User: Which surface of the target, a lipocalin family protein from Echinicola, does this 80-residue minibinder have to cover?

Target: MKLLRFTFVLMLVSLMFSCSDTELPMISHSVVGEWEMVGMTYSGTSTVSYGGINFPPTFSEGVASDIDYILTVNESPNTVVGEGSYTVTLKSSYMEHEFDFSVPVDYFMKSGSWEVEGDKFILSKPGESPETATIVKLTADEMVLKVSTDIYQSNDELVSIRYIIEGLISMNRQ

Starting binder: QEYSFKLKFKVGDLDVTFKAETPEEESEAYKKALELLEEELKKLAESGDDASKEKYKEALGMYIFLREQHKAVKALLKRQ

The predicted pose of the binder on its target:
């Protein structure tokens, strides 16, 4: 995790450092199936600290477009594979100064092993920390995942950056 | 599917817009923006009045932010 823009996008699609121990009954429908991504939105802030002084936060909002992405969730064994691509457009502001990014992405839950605990969808890859999303909706036809993170990245003794990111990924069963 | 980047800011005497369609062009845009901000920071530091001190803090925050973004895009280019 090196960079505001690169880290921000990667955090939403591949890495989370969240731990939730809430054990809720998981009711009704299975995560197993083929899921077409139909939307992704996210928002967040990053705050630079230099010499112990916090600067005003950068606010960012992101949305996916040109979405052609399928998430296939299998069982026996529990695997997940993402295929395709989508475009993420970030609009960011720092003290009323604006900047925009638009980049092609193919990394959302690209591959790994999954498990479900209560309302949490947990993705594991060998040698990496588990990634956790909250299942906020799961029906016969729809799944909506929420990802949240709050991390610090330090590049040297004087500079650190705090990222607070929240995203929603909407999918339809095929 | 196309890479797109736009940076726009107004700080001190600067009113800057950069556009890029590749990570290489984005890296160059950051480099140019940082050079402009270094020059603006020198101007603001030499003034010494309270308005210039406020603008200096704003410009410094933008400088540090863009410096980290420049490091980000360089790291991306190195991995490709």
């Amino acid at each position: 995790m090196k960079l505001l823009r690169f880290t921000f996008v990667l955090m939403l699609v591949s890495l989370m450092f969240s731990c939730s121990d809430t054990e809720l009954p998981m009711i009704s429908h299975s995560v197993v199936g083929e899921w077409e991504m139909v939307g992704m939105t996210y928002s967040g802030t990053s705050t630079v600290s230099y010499g112990g002084i916090n600067f005003p936060p950068t606010f960012s909002e992101g949305v996916a477009s040109d979405i052609d992405y399928i998430l296939t969730v299998n069982e026996s064994p529990n695997t997940v594979v993402g295929e395709g691509s989508y475009t993420v457009t970030l609009k960011s502001s720092y003290m009323e100064h604006e900047f925009d990014f638009s980049v092609p992405v193919d990394y959302f839950m690209k591959s790994g092993s999954w498990e479900v605990e209560g309302d949490k969808f947990i993705l594991s890859k060998p040698g990496e920390s588990p990634e956790t999303a909250t299942i906020v909706k799961l029906t016969a036809d729809e799944m909506v995942l929420k990802v949240s993170t709050d991390i610090y990245q330090s590049n040297d003794e004087l500079v650190s950056i705090r990222y607070i990111i929240e995203g929603l990924i909407s999918m339809n069963r095929q | 599917q196309e890479y797109s980047f736009k940076l726009k800011f107004k700080v001190g005497d600067l009113d800057v817009t950069f556009k890029a369609e590749t990570p290489e062009e984005e890296s160059e845009a950051y480099k140019k923006a940082l050079e402009l901000l270094e020059e603006e920071l020198k101007k603001l530091a030499e003034s010494g009045d309270d308005a210039s001190k406020e603008k200096y803090k704003e410009a410094l925050g933008m400088y540090i932010f863009l410096r980290e973004q420049h490091k980000a895009v360089k790291a991306l280019l190195k991995r490709q």

Advisor: A stretch of beta strands and adjoining loops, where aromatic and aliphatic side chains lie among polar ones. Every structure and binding outcome here is predicted by computation rather than measured.

User: The first step puts methionine in place of Tyr30 in the binder's first helix and tryptophan in place of Leu60 in its second. What happens?

Advisor: Predicted binding is about the same. Neither the start nor this variant has a reliable position on the target, so there are no contacts to compare. The start remains the current lead.

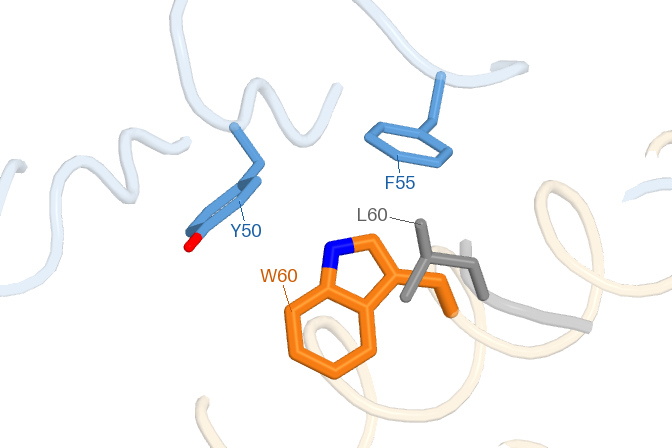
Tryptophan (orange) in place of Leu60 (gray), with target Tyr50 and Phe55 (blue). Throughout, dashed lines are the polar contacts of just the one model drawn; only those that persist from model to model count as bonds in the text.

User: What about lysine in place of Glu54 and histidine in place of Phe65, both in the second helix?

Advisor: The pair is computed to be neutral and is dropped. A reversed charge and a smaller, more polar ring leave the binder's placement uncertain.

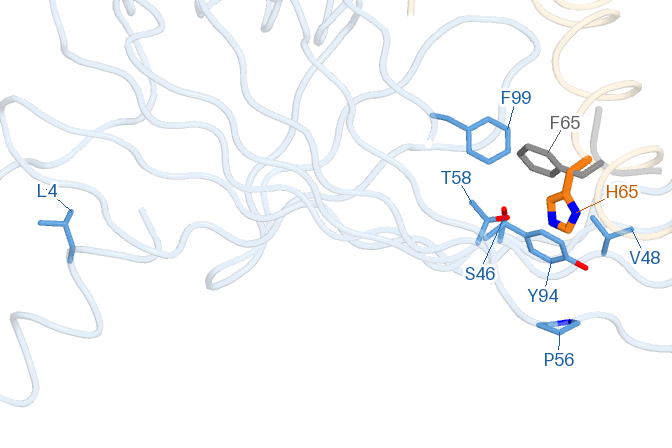
Histidine in place of Phe65, with target Val48, Thr58, Tyr94 and Phe99.

User: And phenylalanine in place of Tyr3, in the opening loop, with lysine in place of Phe65?

Advisor: Expected binding hardly moves. Removing a hydroxyl and trading a ring for a flexible, charged chain yield no defined interface, so the current lead stands.

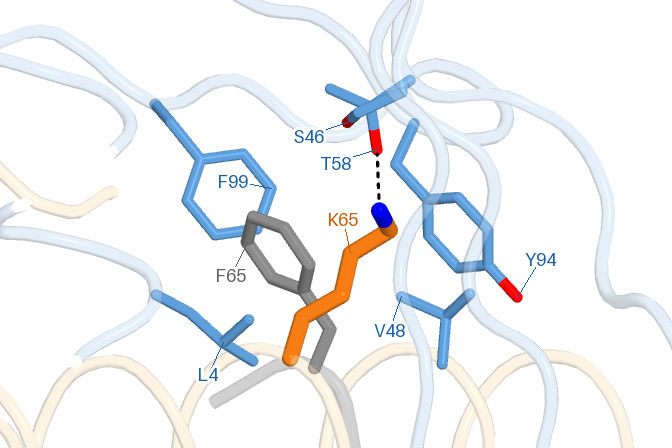
Lysine in place of Phe65, with target Val48, Thr58 and Phe99.

User: Glutamine in place of Phe65, with leucine in place of Val73 farther along that helix?

Advisor: This also is computed to be neutral, and neither is kept. With an uncharged amide and a larger aliphatic group, the docking stays unresolved.

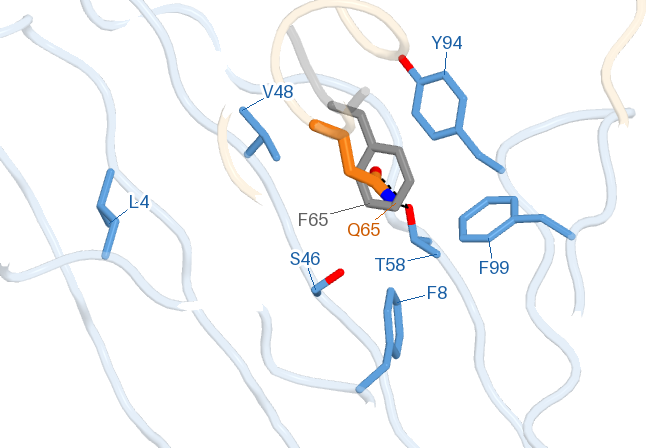
Glutamine in place of Phe65, with target Ser46, Val48 and Phe99.

User: How does the second helix take leucine in place of Ile64, alanine in place of Leu66 and proline in place of Ala72?

Advisor: Modelled binding is essentially unchanged, and the start stays. Proline usually disrupts a helix, but a binder without a settled interface may have little to lose.

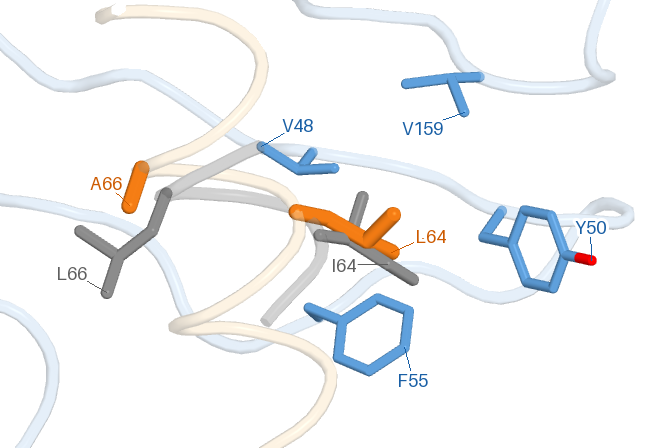
Leucine in place of Ile64 and alanine in place of Leu66, with target Val48, Tyr50, Phe55 and Val159.

User: In the same helix, isoleucine in place of Leu60, glutamate in place of Met62 and histidine in place of Arg67?

Advisor: These are predicted to diminish binding and are discarded. No dependable contacts exist to explain the loss.

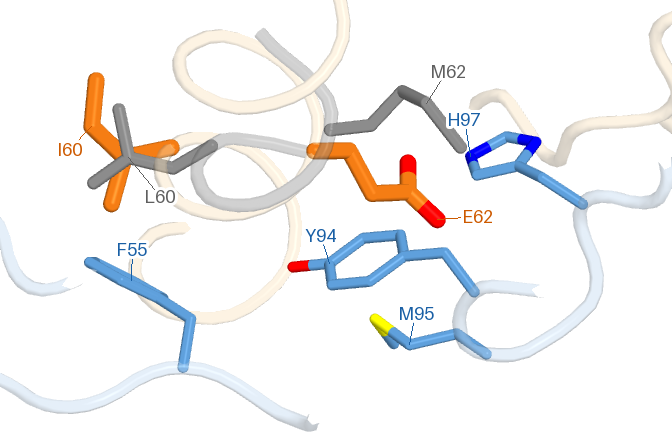
Glutamate in place of Met62 and isoleucine in place of Leu60, with target Phe55, Tyr94 and His97.

User: Histidine in place of Lys6 in the first strand, and tyrosine in place of Leu76 in the second helix?

Advisor: They make little computed difference and are left behind. Where the binder sits is still unclear.

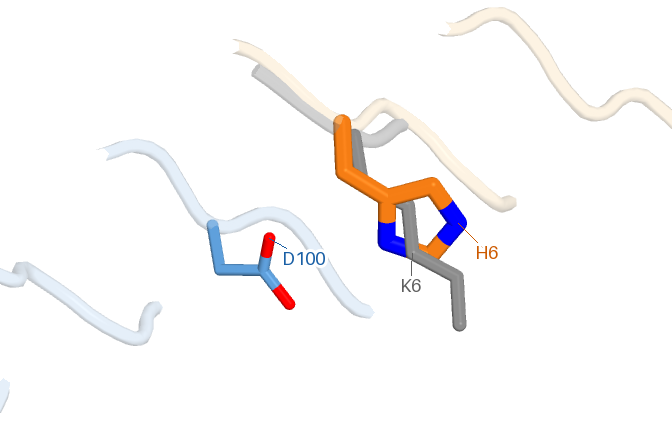
Histidine in place of Lys6, with target Asp100.

User: Valine in place of Leu7 in the first strand, tryptophan in place of Phe65 and alanine in place of Leu76?

Advisor: This step is predicted to boost binding and becomes the current lead. The binder now takes a definite position: Trp65 lies against target Val48, Thr58 and Phe99, Val7 also meets target Phe99, and Ala76 rests on target Phe6. The broad indole plausibly spans a patch that phenylalanine, histidine, lysine and glutamine cannot fill, though the three mutations share the credit.

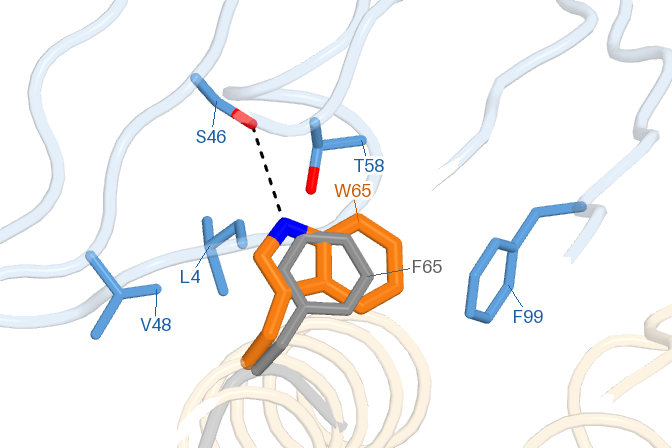
Tryptophan in place of Phe65, with target Ser46, Val48, Thr58 and Phe99.

User: From there, alanine in place of Leu60 and aspartate in place of Glu68, in the second helix?

Advisor: The pair is computed to be strongly unfavorable and is rejected. In the current lead, Leu60 leans on target Phe55, while Glu68 hydrogen-bonds to target Asn155 and touches target Ile161. With both shortened, the binder loses its defined position, perhaps because one or both no longer reach.

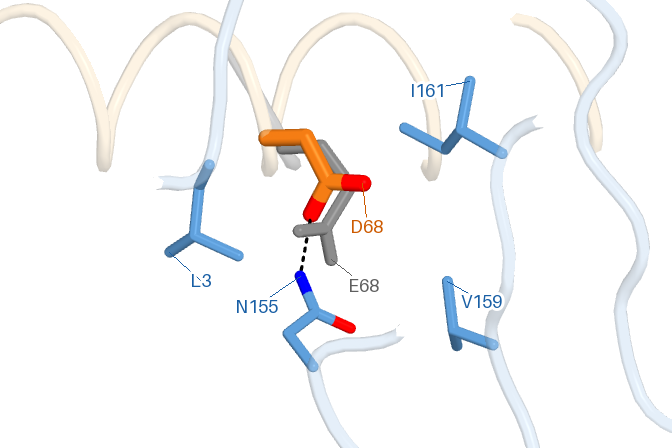
Aspartate in place of Glu68, with target Asn155, Val159 and Ile161.

User: Arginine in place of Phe5 in the first strand, with tryptophan in place of Tyr30?

Advisor: Together they are computed to be favorable, and both carry forward. Before, Phe5 covers target Phe101 and Tyr30 only grazes target Arg5. Now Trp30 takes over Phe101, and the binder's Arg5 hydrogen-bonds to target Ser102, which may suit these aromatic and polar neighbors better. The binder shifts, gaining a hydrogen bond from Glu26 to the target's Ser102 backbone but losing backbone pairing with target Asp100 and Ser102.

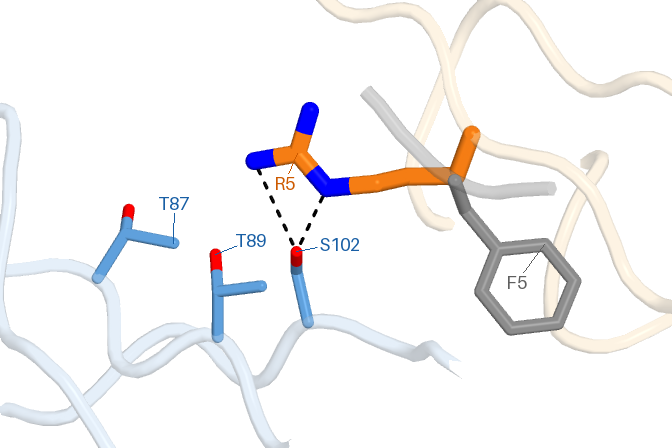
Arginine in place of Phe5, with the old binder overlaid on the new pose and target Thr87, Thr89 and Ser102.

User: Glutamate in place of Gly61 in the second helix, and glutamate in place of Gln80 at the tail?

Advisor: They are predicted to diminish binding sharply, so the current lead holds. Gly61 skims target Val48, Phe55 and Tyr94, and Gln80 touches target Pro104, whereas the variant has no trustworthy placement. A charged side chain probably fits poorly in the tight, nonpolar space at position 61, although the tail mutation may contribute.

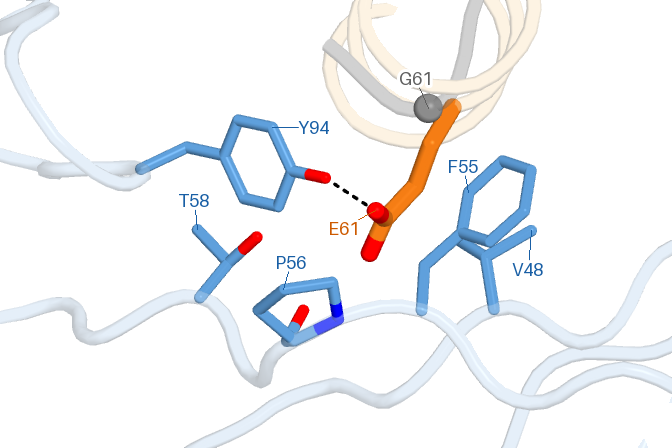
Glutamate in place of Gly61, with target Val48, Phe55 and Tyr94.

User: Tyrosine in place of Glu26 in the first helix, and tyrosine in place of Lys71 in the second?

Advisor: This is computed to be unfavorable and is set aside. Glu26 contacts target Phe101 and bonds to the Ser102 backbone, while Tyr26 meets target Phe99 instead. Position 71 moves from brushing target Asn155 to lying against target Arg5. As the binder shifts, its Trp30 leaves Phe101 and its own Arg5 loses the bond to Ser102. The new packing apparently fails to repay those losses.

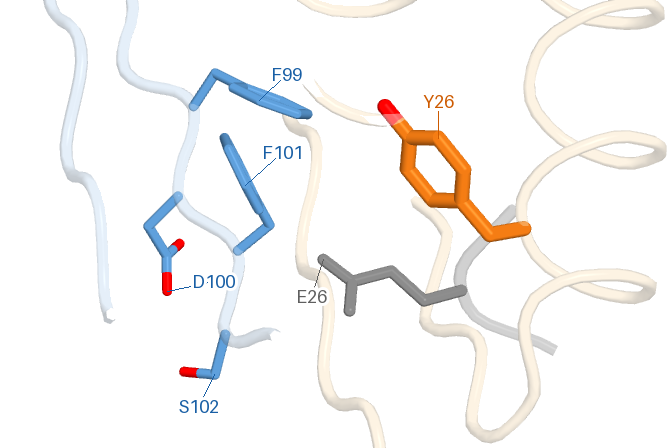
Tyrosine in place of Glu26, with target Phe99, Phe101 and Ser102.

User: Phenylalanine in place of Lys57 and leucine in place of Ile64, in the second helix?

Advisor: The pair is predicted to boost binding and joins the current lead. Lys57 meets target Phe55, while Phe57 reaches target Ile53 too, and Leu64 keeps isoleucine's partners, target Val48 and Tyr50. A ring seems better suited than a charge to that hydrophobic loop, but this step does not separate the two mutations.

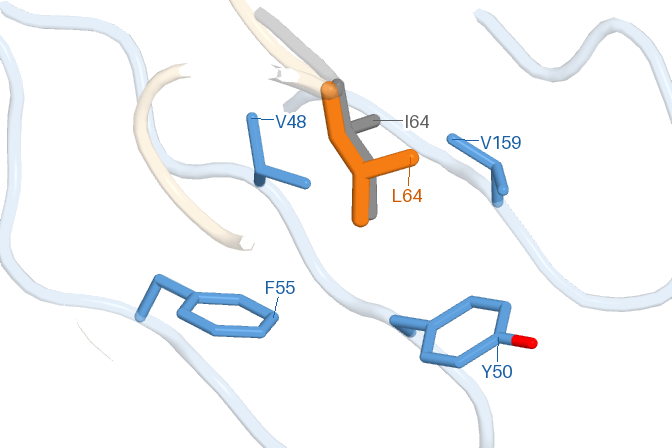
Leucine in place of Ile64, with target Val48, Tyr50, Phe55 and Val159.

User: Proline in place of Ser4 in the opening loop, lysine in place of Arg5, and asparagine in place of Ala29 in the first helix?

Advisor: The set is computed to be favorable and is kept. Arg5 hydrogen-bonds to target Thr89 and Ser102; Lys5 retains the Ser102 bond and lies along target Thr89, Asp100 and Phe101. Binder Lys6 regains its backbone bond to Asp100 and forms a salt bridge with target Glu98, though binder Tyr3 lets go of Ser102. Better strand pairing may explain the gain. Positions 4 and 29 make no lasting target contact before or after, so any effect of theirs is presumably indirect.

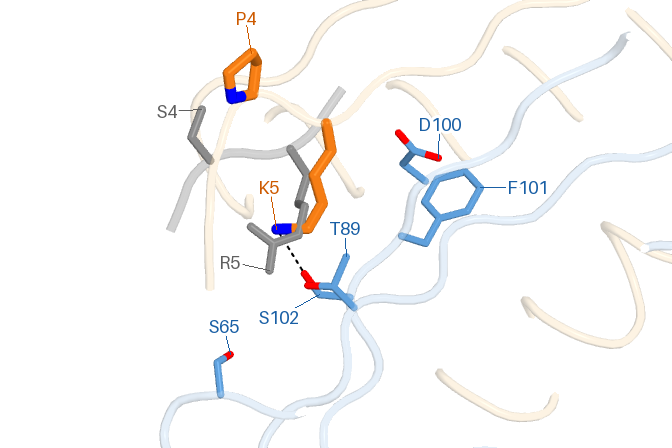
Lysine in place of Arg5 and proline in place of Ser4, with target Thr89, Asp100, Phe101 and Ser102.

User: Leucine in place of Met62 and proline in place of Ala72?

Advisor: They are predicted to diminish binding greatly, and neither is kept. Met62 touches target Tyr94, His97 and Phe99, while Leu62 misses His97. Position 72 has no persistent contact either way, but the binder shifts, parting its Val73 from target Val103 and its Leu77 from target Pro104. Proline may bend the helix, which could matter now that there is an interface to lose.

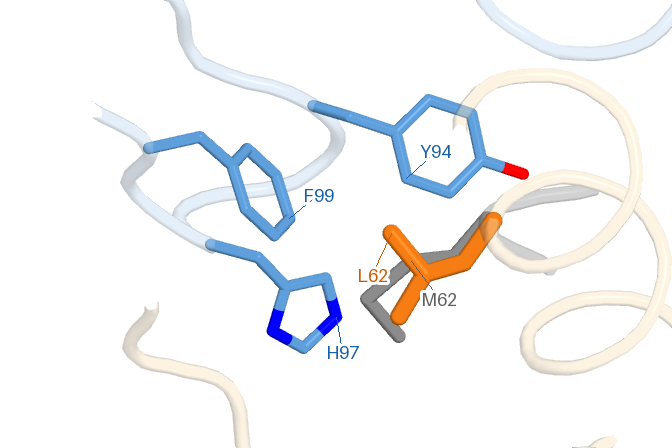
Leucine in place of Met62, with target Tyr94, His97 and Phe99.

User: Which design comes out best?

Advisor: The current lead: QEYPKKVKFKVGDLDVTFKAETPEEESENWKKALELLEEELKKLAESGDDASKEKYFEALGMYLWLREQHKAVKAALKRQ

It carries Pro4, Lys5, Val7, Asn29, Trp30, Phe57, Leu64, Trp65 and Ala76. It is predicted to bind far better than the start, with a confidently modelled interface.

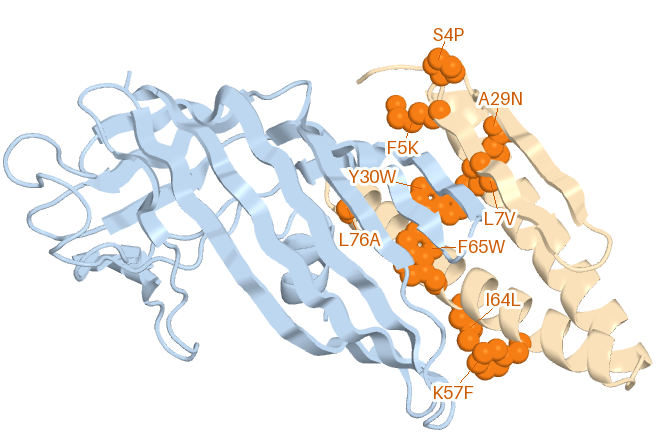
The whole final complex, with the target pale blue, the binder pale orange and side chains that differ from the start as orange spheres.

User: So what does this target want from a binder?

Advisor: The predictions favor a helix with a broad hydrophobic face: tryptophan at binder position 65 over target Val48, Thr58 and Phe99, phenylalanine at 57 by target Ile53 and Phe55, leucines at 60 and 64 on target Tyr50, and methionine at 62 by target Tyr94 and His97. Binder Val7 and Trp30 extend that cover to target Phe101.

They also favor polar contacts around it: a strand pairing with target Glu98 and Asp100, lysines at binder positions 5 and 6, and glutamates at 26 and 68 reaching target Ser102 and Asn155, respectively.

They disfavor shorter side chains at binder positions 60 and 68, glutamate at 61, tyrosine at 26, replacement of Met62 and proline in the docked helix. Each warning comes from combined mutations, so blame on any single one is an inference.